# A minibinder for ribose-5-phosphate isomerase B

The methionine that begins the chain of ribose-5-phosphate isomerase B offers a hydrophobic foothold in a site rich in charged side chains. A 91-residue minibinder meets this surface with its second and third helices.

Target sequence: MKLVIGSDHGAVELKEEIKDLLKAEFPDVEVEDMGTFGKESVDYPDIAEKVCTPVAKGEADRGIVLCGTGIGISIAANKVKGIRAALCHETYTAKMSRQHNNANILAMGGRTTGPEIAKEIVRTWMTTEFEGGRHERRVNKIMALEQK

Starting binder: GKPFSAATDLARLDKLAKKTLKQFRKDAKKYIKSPKDLKKILRKIRSNMREKARTARYPINNGDPEALARAEKAFKAYRKRFRKFMKERFQ

Nothing here is measured at the bench: the structures and all effects on binding are computed predictions. Each variant is made from the incumbent, the best design so far, and its changes carry forward only if it becomes the new incumbent.

## Helix 3 and the far end of helix 2

Q: After F82M, how well does the binder bind?

A: Far less well, by prediction. On helix 3, binder Phe82 rests against target Asp28, whereas Met82 meets target Glu129 in a different binding pose. The ring may help seat the starting design.

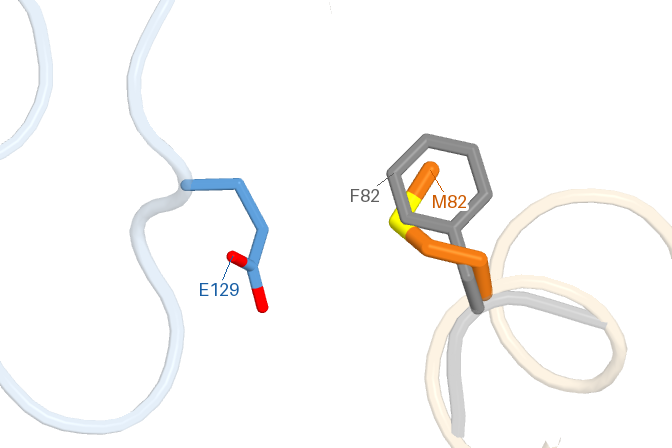
F82M near target Glu129, with the old binder laid onto the new pose; the old side chain is gray, the new one orange and target residues blue. The close-ups each come from a single predicted structure, whose polar contacts are dashed; the text goes by what most predictions agree on, which may be fewer bonds.

Q: With K52R+F85Y, is the target bound more or less avidly?

A: Much less avidly, the model suggests. Binder residue 52 on helix 2 keeps its salt bridge to target Asp61, and residue 85 on helix 3 still lies against target Pro27 and Asp28. The pose shifts, but these preserved contacts do not explain the loss.

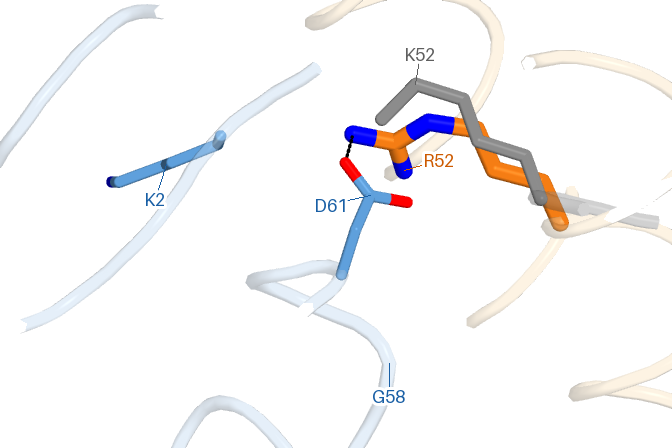
K52R with target Lys2, Gly58 and Asp61.

Q: Does Y58V compromise binding relative to the incumbent?

A: Yes, predicted binding weakens. Binder Tyr58 on helix 2 lies against target Met143 and hydrogen-bonds to its backbone and to Gln147. Valine touches only target Gly82, and binder Arg54 also loses its salt bridge to target Glu136. The position probably needs tyrosine's reach or its hydroxyl.

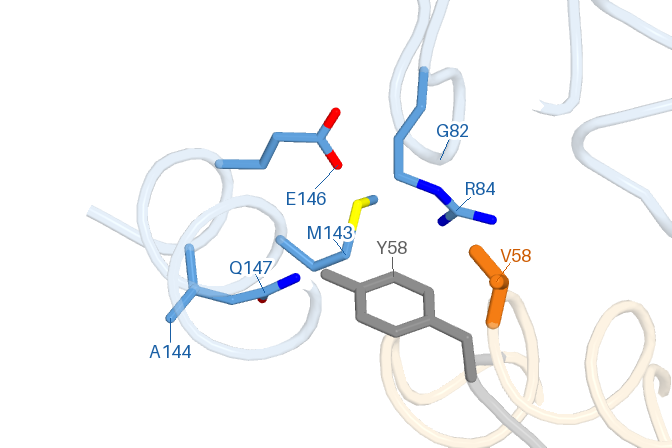
Y58V among target Gly82, Met143, Glu146 and Gln147.

Q: Can you tell whether P59N+F82M compromises binding?

A: It does, in the model. On helix 2, binder Pro59 has no stable partner, while Asn59 touches target Lys57 and hydrogen-bonds to its backbone. However, the binder adopts another pose, in which its residue 82 leaves target Asp28 and only grazes Glu129.

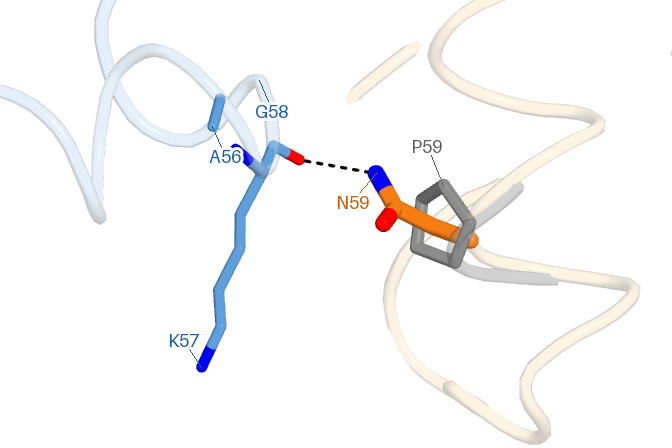
P59N near target Ala56, Lys57 and Gly58, with the old binder laid onto the new pose.

Q: How well does the binder bind after R81E?

A: Less well than before, by prediction. Binder Arg81 on helix 3 hydrogen-bonds to the backbone of target Val29 and leans on Glu30. Glutamate puts a negative charge beside that acid, probably causing repulsion. Binder Lys44 and Phe82 also lose their packing against target Asp28.

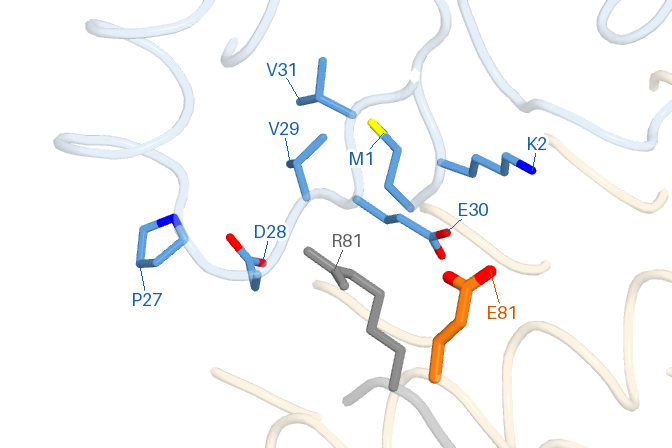
R81E beside target Asp28, Val29 and Glu30.

## The middle and far end of helix 2

Q: After R54Y+F82M, is the target bound more or less avidly?

A: More avidly, the model suggests, and this variant becomes the incumbent. Binder Arg54 touches target Phe130 and pairs with Glu136, while Tyr54 simply lies against Glu136. Binder Met82 keeps the contact with target Asp28, and binder Tyr58 gains a hydrogen bond to target Glu146. Since F82M alone fares poorly, the new tyrosine probably supplies the gain.

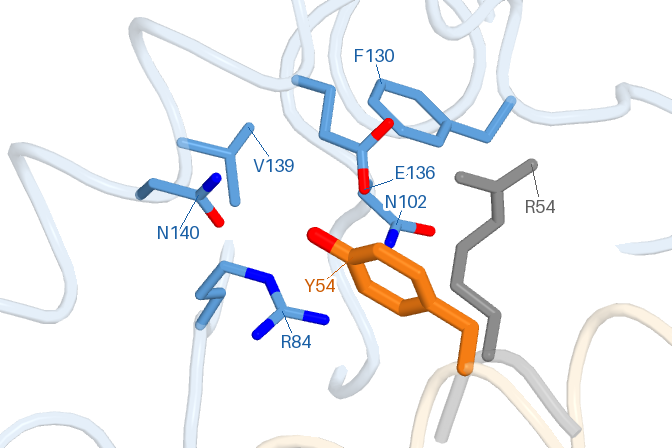
R54Y among target Arg84, Phe130, Glu136 and Asn140.

Q: Does F24A+R50V compromise binding relative to the incumbent?

A: No, it is a predicted improvement, and both changes are kept. Binder residue 24 on helix 1 has no lasting target contact in either form, and Val50 on helix 2 gives up arginine's faint touch on target Glu129. Elsewhere, binder Tyr58 trades target Gln147 for Lys81 and the Gly82 backbone, and binder Arg70 reaches target Lys57. Binder Asn48 and Tyr54 leave target Met1 and Glu136, respectively. This mixed exchange gives no clear cause, and neither change can be credited alone.

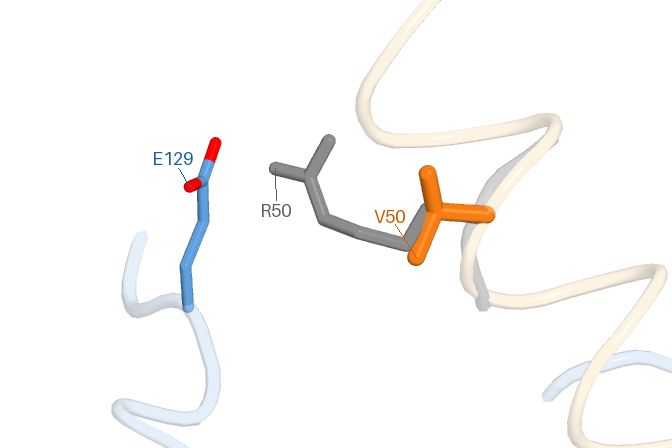
R50V near target Glu129.

Q: Would you say P59L compromises binding?

A: It strengthens predicted binding, giving a new incumbent. Like the proline in the preceding incumbent, binder Leu59 rests on target Lys57. Binder Arg43 gains a salt bridge to target Glu129, and binder Asn48 and Tyr54 recover their partners, although binder Lys44, Ser47 and Tyr58 each lose an interaction. Removing proline may let helix 2 settle more comfortably.

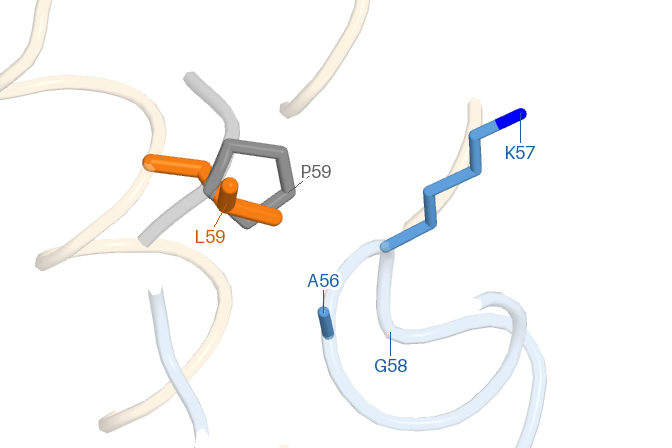
P59L beside target Ala56, Lys57 and Gly58.

## Around target Met1 and the site's acids

Q: After Y78R+F85E, how well does the binder bind?

A: Far less well, by prediction. Binder Tyr78 on helix 3 covers target Met1, which arginine hardly reaches. Binder Phe85 lies over target Pro27 and Asp28, whereas glutamate loses the proline and brings like charge to the aspartate. Lost nonpolar packing and repulsion may both contribute.

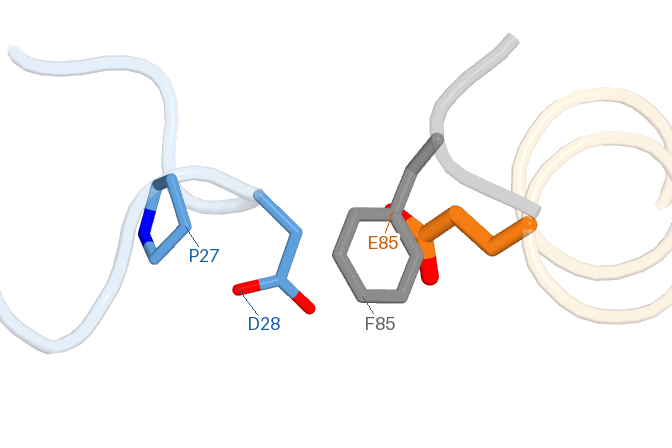
F85E with target Pro27 and Asp28.

Q: With R43H, is the target bound more or less avidly?

A: Apparently neither; modelled binding looks unchanged. Binder Arg43 on helix 2 forms a salt bridge with target Glu129. Histidine stays against that acid and offers a hydrogen bond, which seems to serve equally well. The incumbent keeps its arginine.

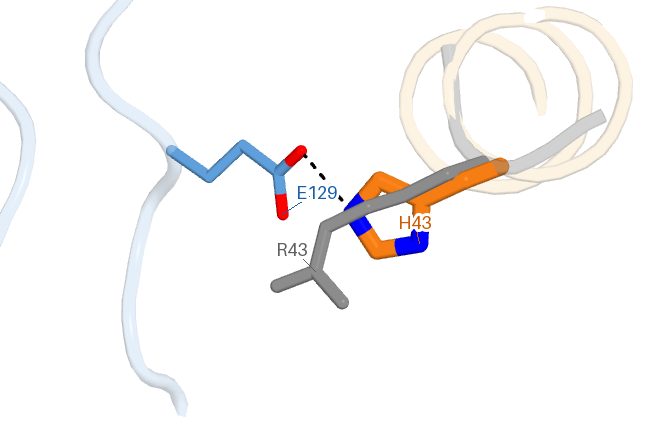
R43H beside target Glu129.

Q: Does K52H+R70D compromise binding relative to the incumbent?

A: Yes, severely, in the model. Binder His52 replaces lysine's packing and salt bridge at target Asp61 with a hydrogen bond. On helix 3, binder Asp70 loses arginine's hold on target Glu59 and the Lys57 backbone. Both changes remove positive charge near acids, a plausible cause.

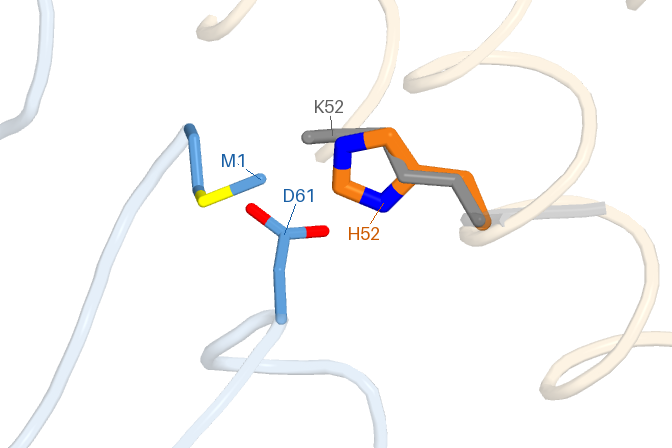
K52H with target Met1 and Asp61.

Q: Can you tell whether N48F compromises binding?

A: It does, by prediction. Binder Asn48 on helix 2 touches target Met1, and phenylalanine reaches Asp61 as well. But binder Tyr78 loses its packing on that methionine and binder Lys52 on that aspartate, suggesting that the ring crowds out its neighbours.

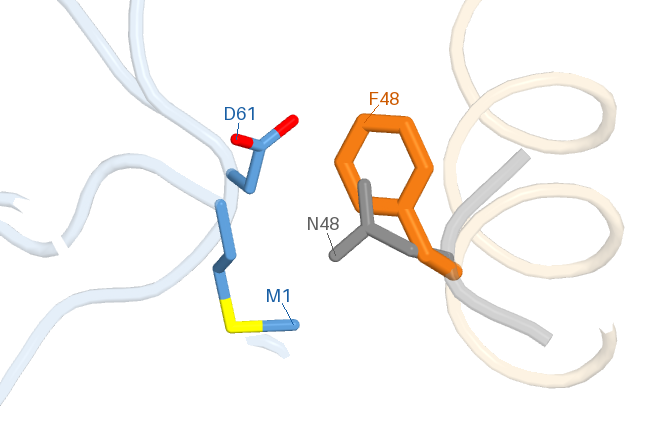
N48F beside target Met1 and Asp61.

## Along the binding face of helix 2

Q: How well does the binder bind after Y54F?

A: About as well as before, by prediction. Binder Tyr54 touches target Arg84 and Glu136 and hydrogen-bonds to Asn140. Phenylalanine keeps only the Glu136 contact, so the ring seems sufficient without the hydroxyl.

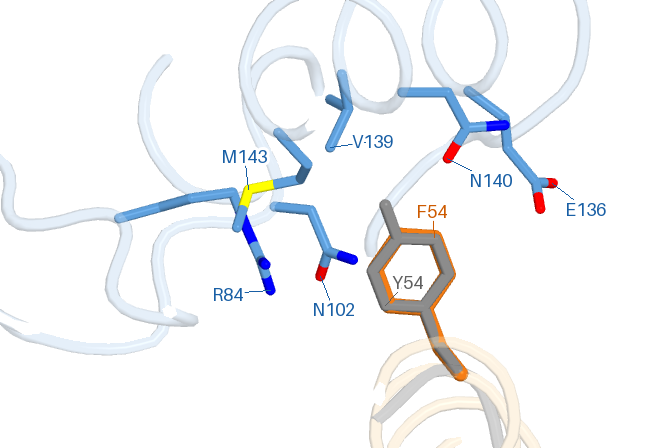
Y54F among target Arg84, Glu136 and Asn140.

Q: After E51F+R81K, is the target bound more or less avidly?

A: Much less avidly, the model suggests. Binder Glu51 forms salt bridges with target Arg62 and Arg98; phenylalanine touches these and their neighbours but cannot balance their charge. Binder Lys81 pairs with target Glu30 but lacks arginine's hydrogen bonds to the backbone of target Pro27, Asp28 and Val29. Either loss could be responsible.

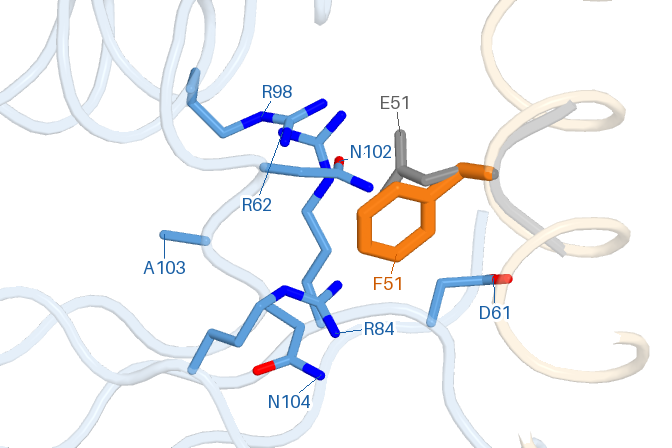
E51F among target Asp61, Arg62, Arg98, Asn102 and Asn104.

Q: Does N62Q compromise binding relative to the incumbent?

A: No, it roughly matches it in the model. Binder Asn62 hydrogen-bonds to target Gln147, and glutamine does the same. This edge of the site apparently accepts either length of amide.

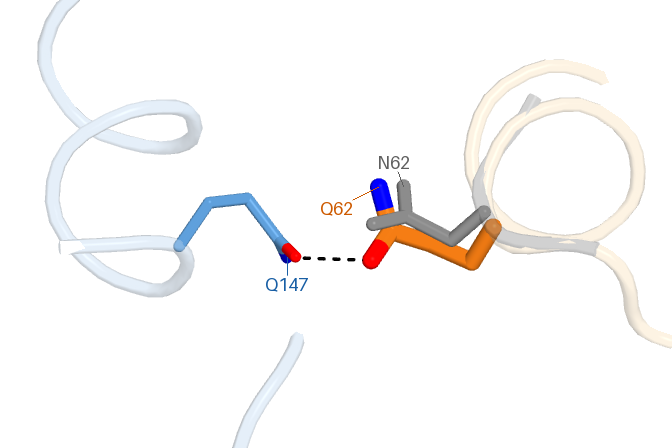
N62Q beside target Gln147.

Q: Would you say R43K compromises binding?

A: No, predicted binding is intact. Binder Lys43 still lies against target Glu129 but lacks arginine's salt bridge. Together with the histidine variant, this suggests that the bridge is dispensable.

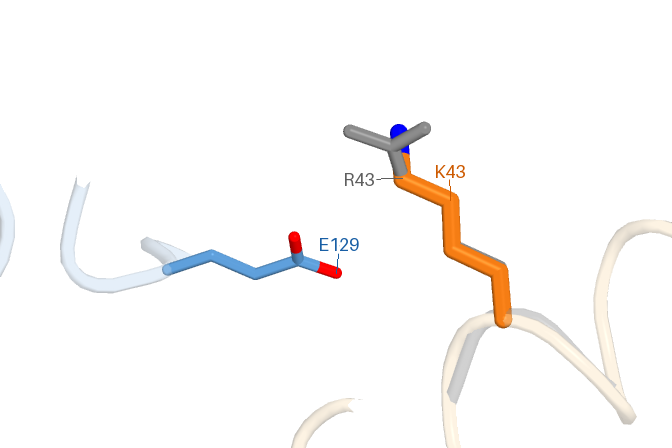
R43K near target Glu129.

## The target's stretch from Ala56 to Asp61

Q: After K52N+M82H, how well does the binder bind?

A: Far less well, by prediction. Binder Asn52 hydrogen-bonds to target Asp61 without lysine's charge or packing, and binder His82 gives up methionine's contact with target Asp28. Both helices lose interactions, and their shares of the cost cannot be separated.

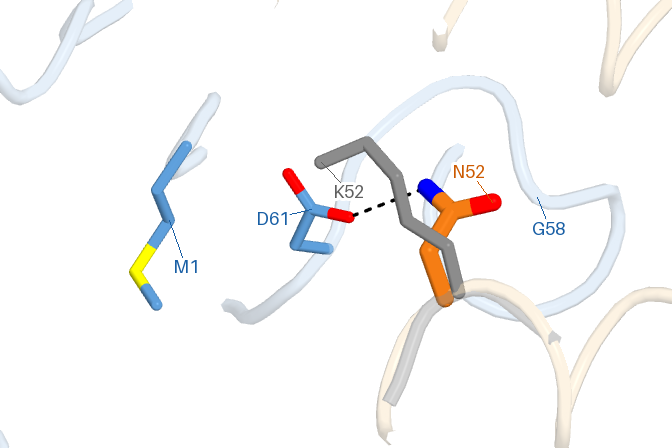
K52N with target Met1, Gly58 and Asp61.

Q: With L59N+N62Q, is the target bound more or less avidly?

A: Neither, it seems; computed binding is about the same. Binder residue 59 exchanges its contact with target Lys57 for a hydrogen bond to the Ala56 backbone, while binder Gln62 keeps the bond to target Gln147. Position 59 therefore seems not to require a hydrophobic side chain.

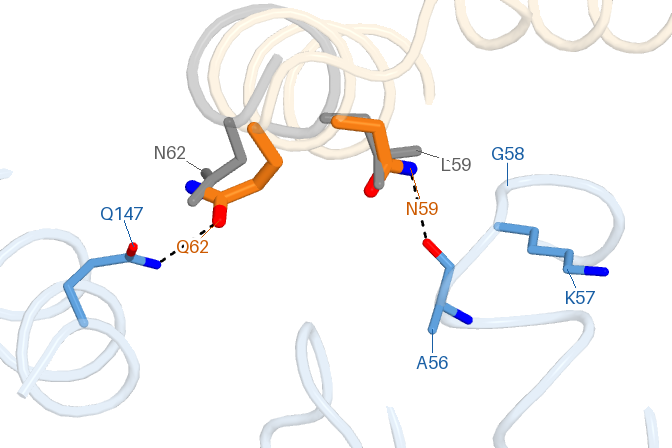
L59N+N62Q with target Ala56, Lys57, Gly58 and Gln147.

Q: Does S47Q+K52H compromise binding relative to the incumbent?

A: Yes, predicted binding weakens. Binder residue 47 on helix 2 touches target Glu129 in either form. Binder His52 hydrogen-bonds to target Asp61 and the Gly58 backbone but loses lysine's salt bridge. That loss is the likelier cause, though it is not isolated.

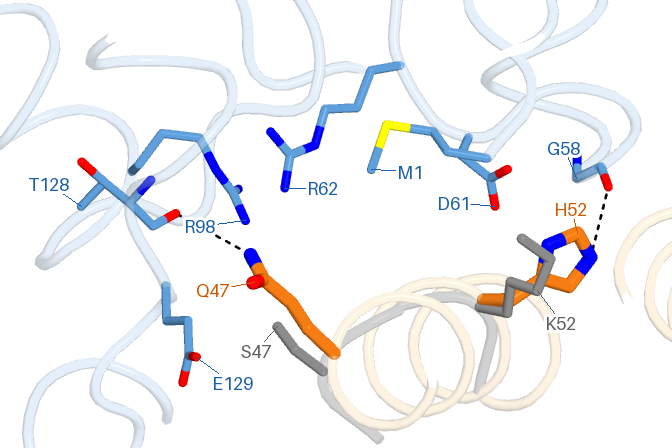
S47Q+K52H with target Gly58, Asp61 and Glu129.

## The whole interface

The best design carries F24A+R50V+R54Y+P59L+F82M. It is predicted to bind far better than the start, and its interface is modelled with confidence.

Final binder: GKPFSAATDLARLDKLAKKTLKQARKDAKKYIKSPKDLKKILRKIRSNMVEKAYTARYLINNGDPEALARAEKAFKAYRKRMRKFMKERFQ

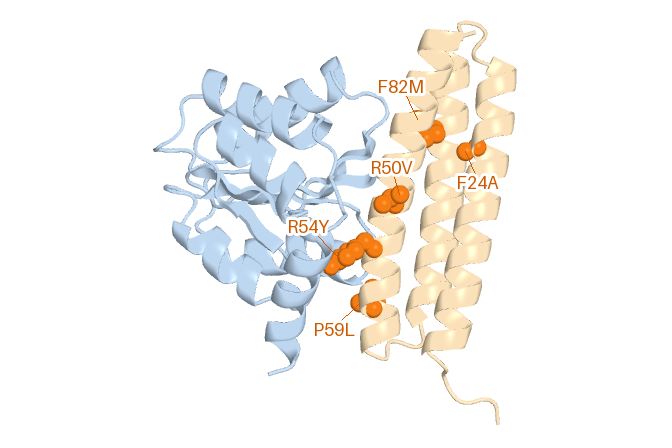
The final complex, with the target pale blue, the binder pale orange and side chains that differ from the start as orange spheres.

On binder helix 2, the predictions favor complementary charges: Glu51 against target Arg62 and Arg98, and Lys52 against target Asp61. Every variant replacing either fares worse, even with arginine at 52, though each includes a second change. Further along, they favor an aromatic ring at 54 against target Glu136, tyrosine at 58 reaching target Met143, and leucine or perhaps asparagine over proline at 59. Binder positions 43 and 62 tolerate related polar side chains.

On helix 3, the favored arrangement has binder Arg70 by target Glu59, binder Tyr78 on target Met1, and binder Arg81 and Phe85 along the target's stretch from Pro27 to Glu30. Methionine at binder position 82 fares well only once Arg54 has given way to a ring.

The predictions argue against placing acids beside target Asp28, Glu30 or Glu59, putting a bulky ring at binder position 48, shrinking binder Tyr58 to valine, or trading the central salt bridges for neutral contacts.